The target is exosome complex component CSL4 homolog (exos-1) from Caenorhabditis elegans.

Target sequence: MLAETLVAPGDKVLDAIGEYRMGKGLYEANRRIFASVAGFVNVYGFRDKSDNLVQVIEVRRSEDQLDNELLPFHGAIVTAKVMAVGLRFAKCDIISIGDKVYKKRFSALLPKKKLRPLEPELSEPFKNFVRPNDYILAKVCEDAEIKDKFVLSIAEDELGVVLCRGRFGEPMQKVDWNTVVSTRTGKTEPRKMAKVPQKCTLPTQSVA

Starting antibody Fv, numbered sequentially along each chain: VH: EVQLVQSGAEVKKPGESLKISCKASGYSFTSYWIGWVRQMPGKGLEWMGIIYPGDSNTNYAGKFKDQVTISADKSISTAYLQWSSLKASDTAMYYCARFYDLYYGYFDLWGQGTLVTVSS VL: DIQMTQSPSSLSASVGDRVTITCRASQSISSYLNWYQQKPGKAPKLLIYAASSLQSGVPSRFSGSGSGTDFTFTISSLQPEDIATYYCQQEYDTPYTFGQGTKVEIK

The two are predicted to dock like this:
């Protein structure tokens, strides 16, 4: 439903804004978030003036895509779609850098060792962190063993899943850093969710 | 020459132990998963489990967990499948195969198979 | 575990016929679906990965399609050397289960 999903004016996009900053094409009513225009749901990250990573959700029209003048570079914060999850790597397509959506997608790898900070030996399955069709906020990095591909990391707390669907294609909502819940069934699934820095969250709409 | 060569056919009695081998050559043994696939006489393929020789990480199908042991010796580029006590129902063809898992996962290189026969 | 069901379990066709095999997953597996060919007395051989991607060296008469739960494998013009049993395999989540197989014979 989210990202790459067409919505119409009046469609509910979120049950609550949560940790997102509300971008274009949305409005709030009764603490719920609705589309104000027809378009596609998009989530991206950027660094604010205090160097905190902010997640923005918007509805954008298909004709609003921009030319791709800036290639993904080491250290860049990108939004990527998880295409496939292997035992040691996930295949991802880089969709955007900041608020600029690429016309072409760039292939990238997300190594299992880049799912958490420090190089601990992970015993948990890759699927506990990301799954196919998840959208992740990631940093472009380098890996000595991987060449000819962009390499991504979600090891930092602010990086990870920003949009996802459950096993039946339904939208999922963040519960905490490692858990999402189905808006349809009430059942939970593990994910590594991108965390918004609490210290820099603006005190808007907080109490209504 | 990239290949997986398995040990020869075995004829065993119930209760005996067995360790069959799969020797890799022509590629970096520690950089790919090796899996084991069972095929009972006249039946289809069954995924048994997989090992990453680089760190010995394993994953077993539930029905085979605690029934077999998958291991590897990276000094001789060899993977193993072993039973501590064979049953007649273990009679089958056993294949080892290299699992490629860069973007997508699949078995791209197979051993010739080892026929294990367990009978009284 | 994700269960994979192939249909039909066997079929007979003439040389040159179009052959279609289906594979259904018990849950969505996106496009994480492989197809293998096993000729009598031989080890399996990978034909198709990622539902529709043809492995290097595999003839173009073989193709695959599908996403989610329903997948199709097609031989556009059956050849005598295509006598084999064909297996689908999901690699979405461990254990990476196979379908029960479809035996293809020539009339």
């Amino acid at each position: 439903m989210l990202a790459e999903t067409l919505v119409a004016p009046g469609d509910k996009v979120l049950d609550a804004i949560g940790e997102y900053r509300m971008g274009k094409g949305l409005y709030e009513a009764n603490r719920r978030i609705f589309a104000s225009v027809a378009g596609f749901v998009n989530v991206y990250g950027f660094r604010d003036k205090s160097d905190n990573l902010v997640q923005v959700i918007e509805v954008r029209r298909s004709e609003d895509q921009l030319d791709n003048e800036l290639l993904p570079f080491h250290g860049a914060i990108v939004t990527a779609k998880v295409m496939a999850v292997g035992l040691r790597f996930a295949k991802c397509d880089i969709i955007s850098i900041g608020d600029k959506v690429y016309k072409k997608r760039f292939s990238a790898l997300l190594p299992k060792k880049k799912l958490r900070p420090l190089e601990p030996e992970l015993s948990e399955p890759f699927k506990n962190f990301v799954r196919p069709n998840d959208y992740i906020l990631a940093k472009v990095c380098e890996d000595a063993e991987i060449k000819d591909k962009f390499v991504l990391s979600i090891a930092e707390d602010e990086l990870g899943v920003v949009l996802c669907r459950g096993r039946f294609g339904e939208p999922m909502q963040k519960v905490d850093w490692n858990t999402v819940v189905s808006t349809r069934t009430g059942k939970t699934e593990p994910r590594k969710m991108a965390k918004v820095p609490q210290k820099c969250t603006l005190p808007t709409q907080s109490v209504a | 020459e990239v290949q997986l060569v398995q040990s020869g056919a075995e004829v065993k009695k119930p209760g005996e132990s067995l360790k069959i081998s799969c020797k890799a050559s022509g590629y970096s043994f520690t950089s790919y998963w090796i899996g084991w696939v069972r095929q009972m006489p006249g039946k289809g393929l069954e995924w048994m489990g997989i090992i990453y020789p680089g760190d010995s990480n394993t994953n077993y199908a539930g029905k085979f967990k605690d029934q077999v042991t998958i291991s590897a010796d990276k000094s001789i580029s060899t993977a193993y499948l072993q039973w501590s006590s064979l049953k007649a129902s273990d009679t089958a063809m056993y294949y080892c195969a290299r699992f490629y898992d860069l973007y997508y996962g699949y078995f791209d290189l197979w051993g010739q198979g080892t026929l294990v026969t367990v009978s009284s | 575990d994700i269960q994979m069901t192939q249909s039909p379990s066997s079929l007979s066709a003439s040389v040159g016929d179009r052959v279609t095999i289906t594979c259904r997953a018990s849950q969505s597996i996106s496009s994480y679906l492989n197809w293998y060919q096993q000729k009598p007395g031989k080890a399996p051989k990978l034909l198709i990965y990622a539902a529709s991607s043809l492995q290097s060296g595999v003839p173009s008469r073989f193709s695959g399609s599908g996403s989610g739960t329903d997948f199709t494998f097609t031989i556009s013009s059956l050849q005598p050397e295509d006598i084999a049993t064909y297996y689908c395999q999901q690699e979405y989540d461990t254990p990476y289960t196979f379908g029960q197989g479809t035996k293809v014979e020539i009339k």

Every structure and every change in binding described here is a computed prediction, not a measurement.

## Trial 1: Three loops at once

What do heavy-chain I50F and light-chain Q27E/Y32V do for a starting design that has no reliable position on the target?

Prediction: Computed binding stays just as poor. Neither version settles into place, so there are no contacts to interpret, and the starting sequence remains the working design.

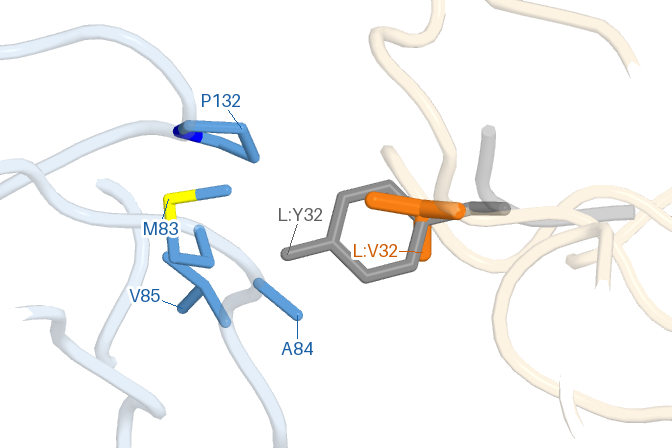
Light-chain Y32V, with the old side chain gray, the new one orange, and target M83, A84, V85 and P132 blue. Here and below, any dashes link polar atoms that lie close in one sampled model; the text counts only contacts that most of the models share.

## Trial 2: Moving charges

Still without contacts to go on, what happens with heavy-chain N57D/L102D and light-chain E91Y?

Prediction: The modelled interaction gets much stronger, and all three substitutions are kept. Heavy-chain D102 rests against target G86 and L87 and hydrogen-bonds to the backbone of L87 and R88. Heavy-chain D57 grazes target R88, while light-chain Y91 makes no lasting contact. Aspartate may help anchor this target loop, though its effect is not isolated.

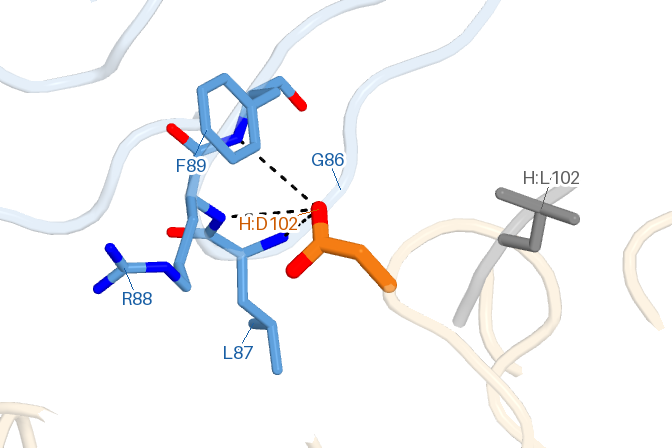
Heavy-chain L102D beside target G86 to F89, with the old binder laid onto the new pose.

## Trial 3: Small polar side chains

Heavy-chain D102 holds the target loop, while heavy-chain G105 and light-chain Y91 have no steady partners. What follows from heavy-chain D102N/G105S and light-chain Y91E?

Prediction: Computed binding is about level, so the working design stays. The antibody shifts toward target K91, which forms backbone hydrogen bonds with heavy-chain N102 and Y103. Heavy-chain S105 and light-chain E91 only brush that lysine. One grip seems to be traded for a comparable one.

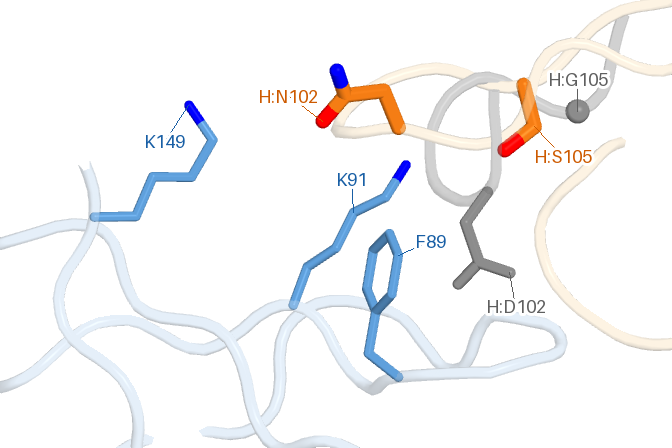
Heavy-chain D102N/G105S near target F89, K91 and K149, with the old binder overlaid on the new pose.

## Trial 4: Two tyrosines and a threonine

Heavy-chain Y103 lies against target A84, G86 and K91. Light-chain Y32 hydrogen-bonds to the backbone of target M83, and light-chain T94 skims target L87 and K127. How do heavy-chain Y103D and light-chain Y32M/T94E fare?

Prediction: The predicted loss is large, and the variant is dropped. It has no dependable placement, plausibly because two contacting rings disappear together.

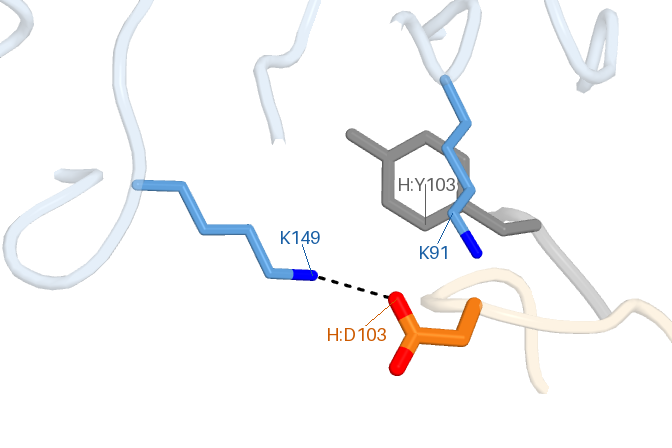
Heavy-chain Y103D near target K91 and K149, with the old binder overlaid on the new pose.

## Trial 5: Around target L87

Heavy-chain W33 presses on target L87 and R88, heavy-chain I50 meets the same leucine, and light-chain Q27 just reaches target R167. What about heavy-chain W33I/I50D with light-chain Q27E?

Prediction: Computed binding goes down sharply, and the working design stands. No clear pose survives. Shrinking the tryptophan and placing a charge beside a leucine probably spoils a hydrophobic patch.

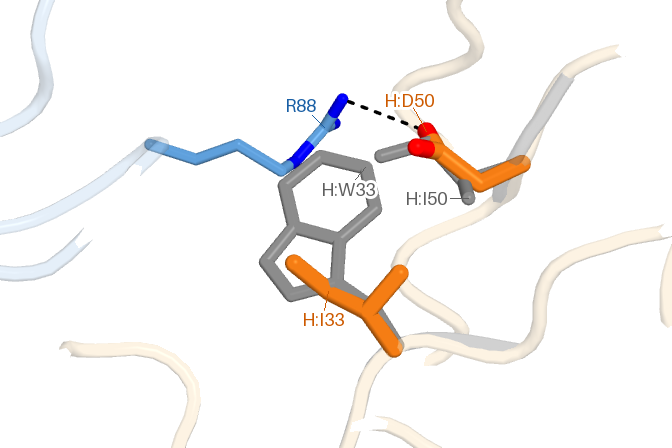
Heavy-chain W33I/I50D near target R88, with the old binder overlaid on the new pose.

## Trial 6: Trial 3 plus a tyrosine

Light-chain T94 makes only glancing contact with target L87 and K127. What if heavy-chain D102N/G105S now comes with light-chain Y91E/T94Y?

Prediction: The predicted gain is large, and all four substitutions enter the working design. In a shifted pose, light-chain Y94 leans on target L87. Target K91 gains a salt bridge to light-chain E91, a hydrogen bond to heavy-chain S105 and a backbone hydrogen bond with heavy-chain N102. Heavy-chain N102 and Y103 also hydrogen-bond to target D148 and D93, respectively.

Only light-chain T94Y separates this variant from trial 3, so in this setting the larger side chain may steady the pose enough for the polar network to form.

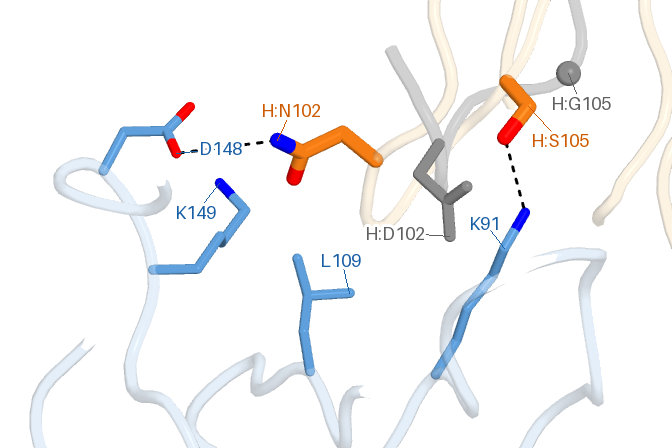
Heavy-chain D102N/G105S near target K91, L109, D148 and K149, with the old binder overlaid on the new pose.

## Trial 7: Three aromatic positions

Heavy-chain W33 touches target L87 and R88, heavy-chain Y52 lies against that arginine, and light-chain Y32 covers target M83, A84 and K91. What comes of heavy-chain W33V/Y52E and light-chain Y32V?

Prediction: This variant is expected to be a much weaker binder and is set aside. It cannot be placed reliably, which suggests that the smaller side chains fail to replace the broad surface of the rings.

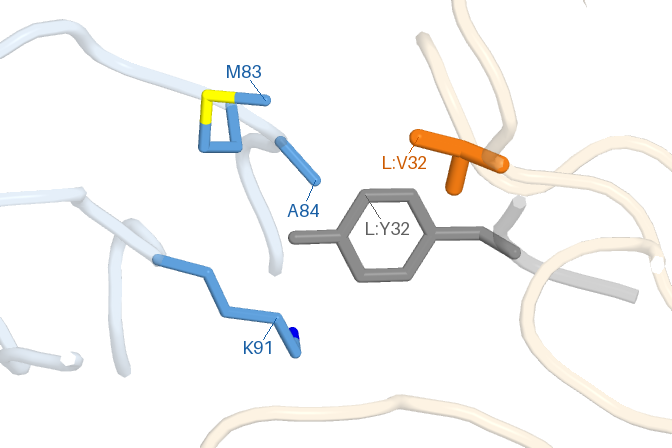
Light-chain Y32V beside target M83, A84 and K91.

## Trial 8: One methylene longer

Heavy-chain D101 sits against target F89 and forms a salt bridge with target K91. What does heavy-chain D101E do alone?

Prediction: Computed binding goes up greatly, and the substitution is carried forward. Heavy-chain E101 hydrogen-bonds to the backbone of target L87 and R88 and nestles against both, as well as target F89. Heavy-chain Y103 adds a backbone hydrogen bond with target K91. The extra reach apparently lets the same charge engage the loop backbone, while the lysine still has light-chain E91 as a partner.

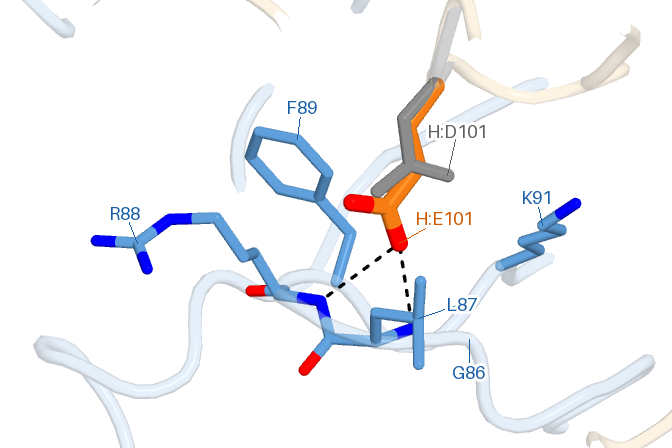
Heavy-chain D101E among target G86, L87, R88, F89 and K91.

## Trial 9: Outside the contact surface

Neither heavy-chain L109 nor light-chain S28 touches the target consistently. Do heavy-chain L109Y and light-chain S28D matter?

Prediction: The predicted effect is roughly neutral, and neither is adopted. The new side chains find no steady partners either, which likely explains the result.

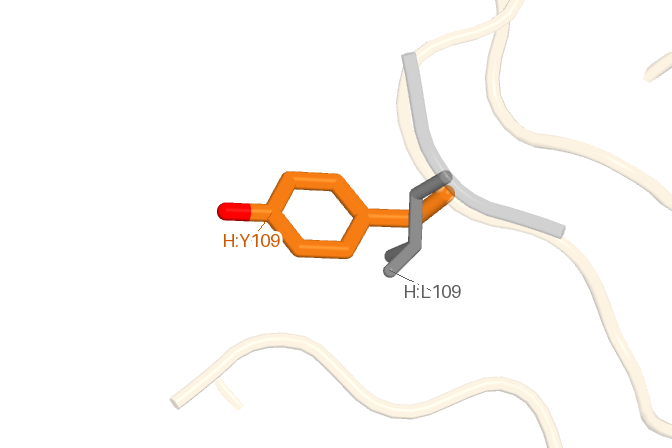
Heavy-chain L109Y, with no target residue close enough to draw.

## Trial 10: Two reversions and a ring

Heavy-chain E101 grips the target loop, light-chain Y94 meets target L87, and light-chain S30 grazes target M83. Where do heavy-chain E101D and light-chain S30Y/Y94T lead?

Prediction: The modelled interaction gets far weaker, leaving the working design in place. No trustworthy pose remains. Shortening the glutamate probably costs much, but light-chain S30Y may hurt too, since it is the only difference from trial 3, which does find a pose.

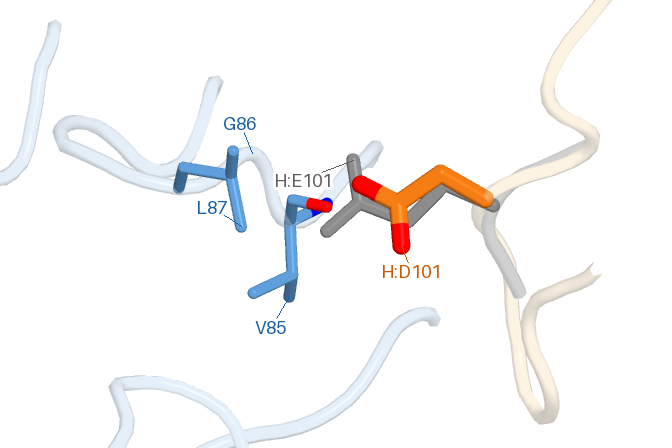
Heavy-chain E101D near target V85, G86 and L87, with the old binder overlaid on the new pose.

## Trial 11: A light-chain pair

Light-chain S56 has no regular contact, and light-chain Y94 rests on target L87. What is the effect of light-chain S56E/Y94T?

Prediction: Computed binding hardly moves, and the working design is unchanged. Light-chain E56 finds no partner, and T94 only brushes the target leucine. With heavy-chain E101 present, the tyrosine appears dispensable.

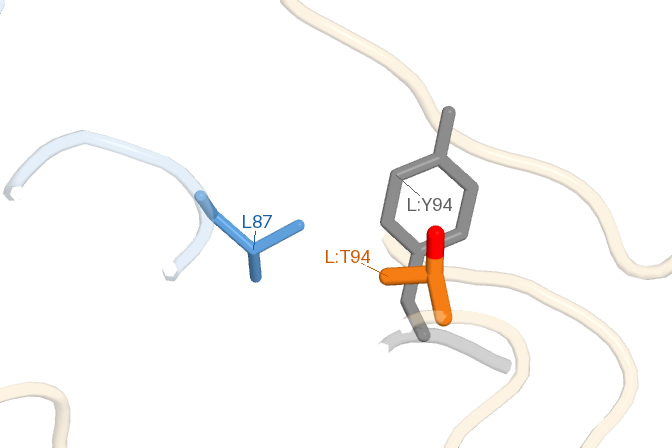
Light-chain Y94T beside target L87.

## Trial 12: Neutralizing two acids

Heavy-chain E101 bonds to the target backbone, and light-chain D93 forms a salt bridge with target K127. How does the design respond to heavy-chain E101M and light-chain D93Q?

Prediction: The predicted effect is strongly negative, and both are discarded. The antibody loses its defined position. Methionine has length but cannot reproduce a carboxylate's hydrogen bonds, a likely cause, although this trial cannot separate the two substitutions.

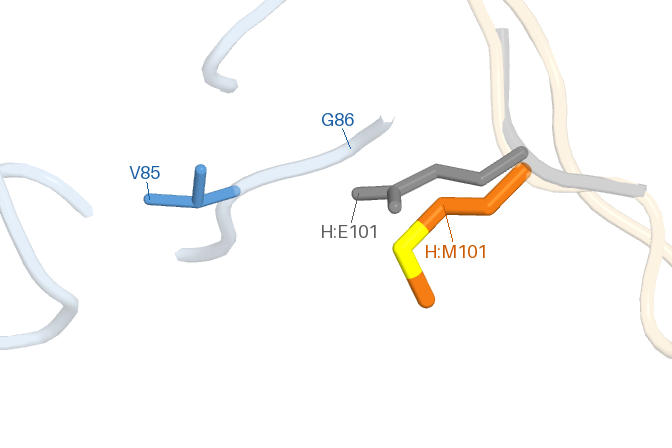
Heavy-chain E101M near target V85 and G86, with the old binder overlaid on the new pose.

## Trial 13: A more acidic light chain

Of light-chain S28, S56 and Y94, only the tyrosine steadily touches the target, at L87. What does light-chain S28D/S56E/Y94T change?

Prediction: The modelled interaction is about as strong as before, so the working design stays. The new acids make no lasting contact, and the threonine skims target L87. Heavy-chain Y100 gains a hydrogen bond to target D148, while salt bridges from heavy-chain D57 to target R88 and light-chain D93 to target K127 disappear. That tolerance points toward heavy-chain E101M as the main problem in trial 12.

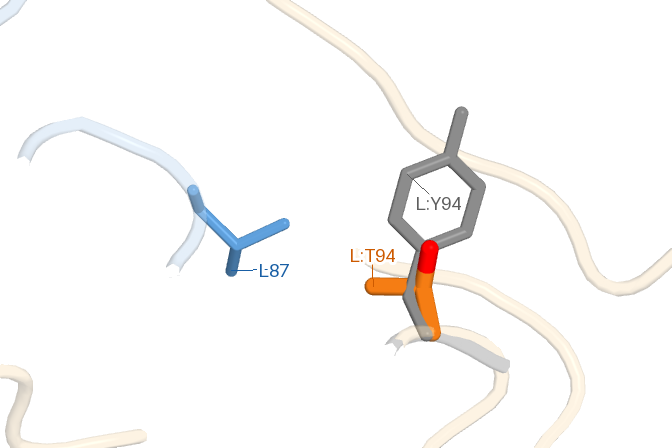
Light-chain Y94T next to target L87.

## Trial 14: Rearranging tyrosines

Heavy-chain Y104 brushes target K91, heavy-chain L109 has no steady contact, and light-chain Y94 leans on target L87. What happens with heavy-chain Y104F/L109Y and light-chain Y94T?

Prediction: There is a slight predicted gain, and all three join the working design. Heavy-chain F104 still only brushes the lysine, heavy-chain Y109 remains unengaged, and light-chain T94 sits against the leucine. These contacts do not explain the improvement.

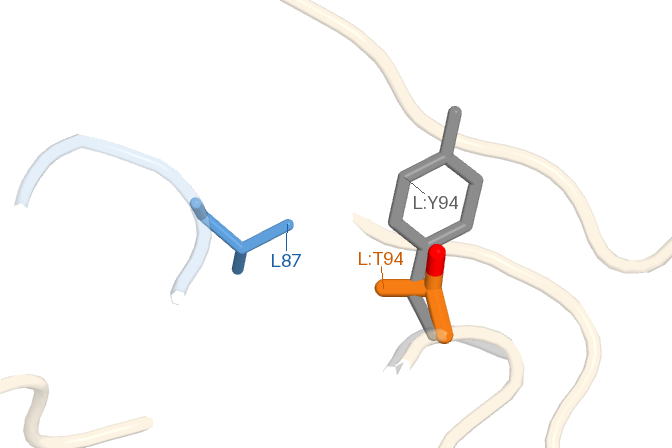
Light-chain Y94T with target L87.

## Trial 15: Acids at the edge

Light-chain S28 and D93 both lack persistent target contacts in the current working design. Does light-chain S28D/D93E make a difference?

Prediction: Computed binding is essentially unchanged, and the pair is not kept. Neither new acid engages the target. The hydrogen bond from heavy-chain N102 to target D148 is lost, apparently at little cost.

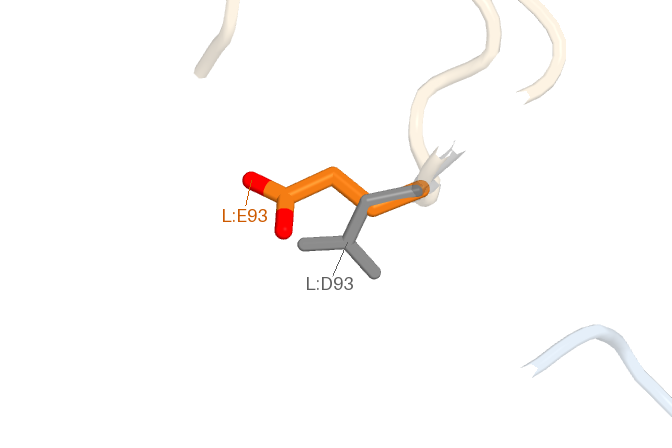
Light-chain D93E, with no target residue near enough to show.

## Trial 16: One larger, one smaller

Heavy-chain Y52 lies against target R88. Heavy-chain Y103 contacts target K91, S107 and K149, with a backbone hydrogen bond to K91 and another hydrogen bond to target D93. What does heavy-chain Y52W/Y103T do?

Prediction: The variant is expected to be a far weaker binder and is not retained. No stable placement emerges. Threonine probably cannot span the tyrosine's contacts, though the bulkier tryptophan could also interfere.

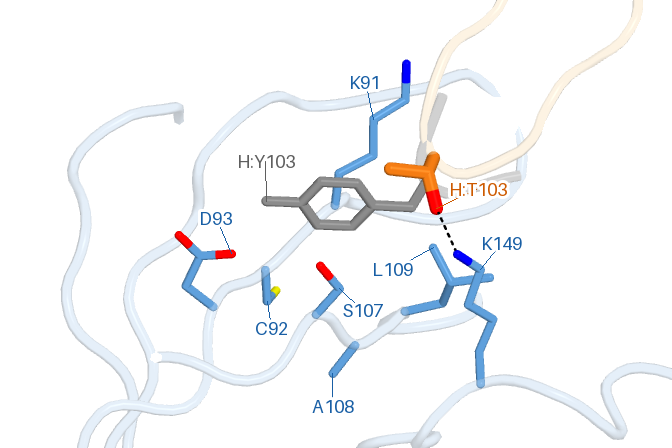
Heavy-chain Y103T among target residues including K91, D93, S107 and K149.

## What this target wants

The best design comes from trial 14 and is predicted to bind far better than the start, with a confidently modelled interface. It carries heavy-chain N57D/D101E/L102N/Y104F/G105S/L109Y, while the light chain has returned to its starting sequence.

Final sequence: VH: EVQLVQSGAEVKKPGESLKISCKASGYSFTSYWIGWVRQMPGKGLEWMGIIYPGDSDTNYAGKFKDQVTISADKSISTAYLQWSSLKASDTAMYYCARFYENYFSYFDYWGQGTLVTVSS VL: DIQMTQSPSSLSASVGDRVTITCRASQSISSYLNWYQQKPGKAPKLLIYAASSLQSGVPSRFSGSGSGTDFTFTISSLQPEDIATYYCQQEYDTPYTFGQGTKVEIK

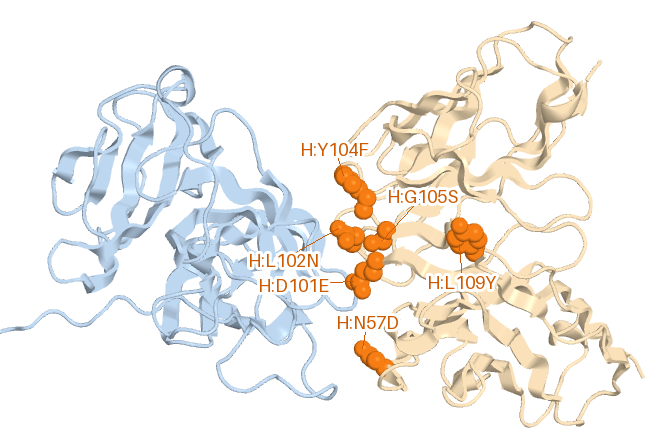
The whole final complex, with the target pale blue, the binder pale orange, and side chains that differ from the start as orange spheres.

The predictions favor a close grip on the target loop around L87 and R88. The clearest preference is glutamate at heavy-chain 101, long enough to hydrogen-bond to the loop's backbone. Target L87 suits a largely hydrophobic surround, including heavy-chain W33, I50 and F99 and light-chain Y96. Once the glutamate is present, either threonine or tyrosine serves at light-chain 94. Target R88 takes rings and acids together, touching heavy-chain W33 and Y52 and pairing with heavy-chain D55 and D57.

Around target K91, the favored arrangement is an acid at light-chain 91, small polar side chains at heavy-chain 102 and 105, and tyrosines at heavy-chain 103 and light-chain 32. Light-chain Y92 extends the aromatic cover to target A84 and P132.

The predictions disfavor shortening or neutralizing heavy-chain E101, replacing the central rings with smaller side chains, and putting charge into the hydrophobic patch, although most of that evidence comes from combined substitutions. Extra acids outside the contact surface bring no clear computed benefit.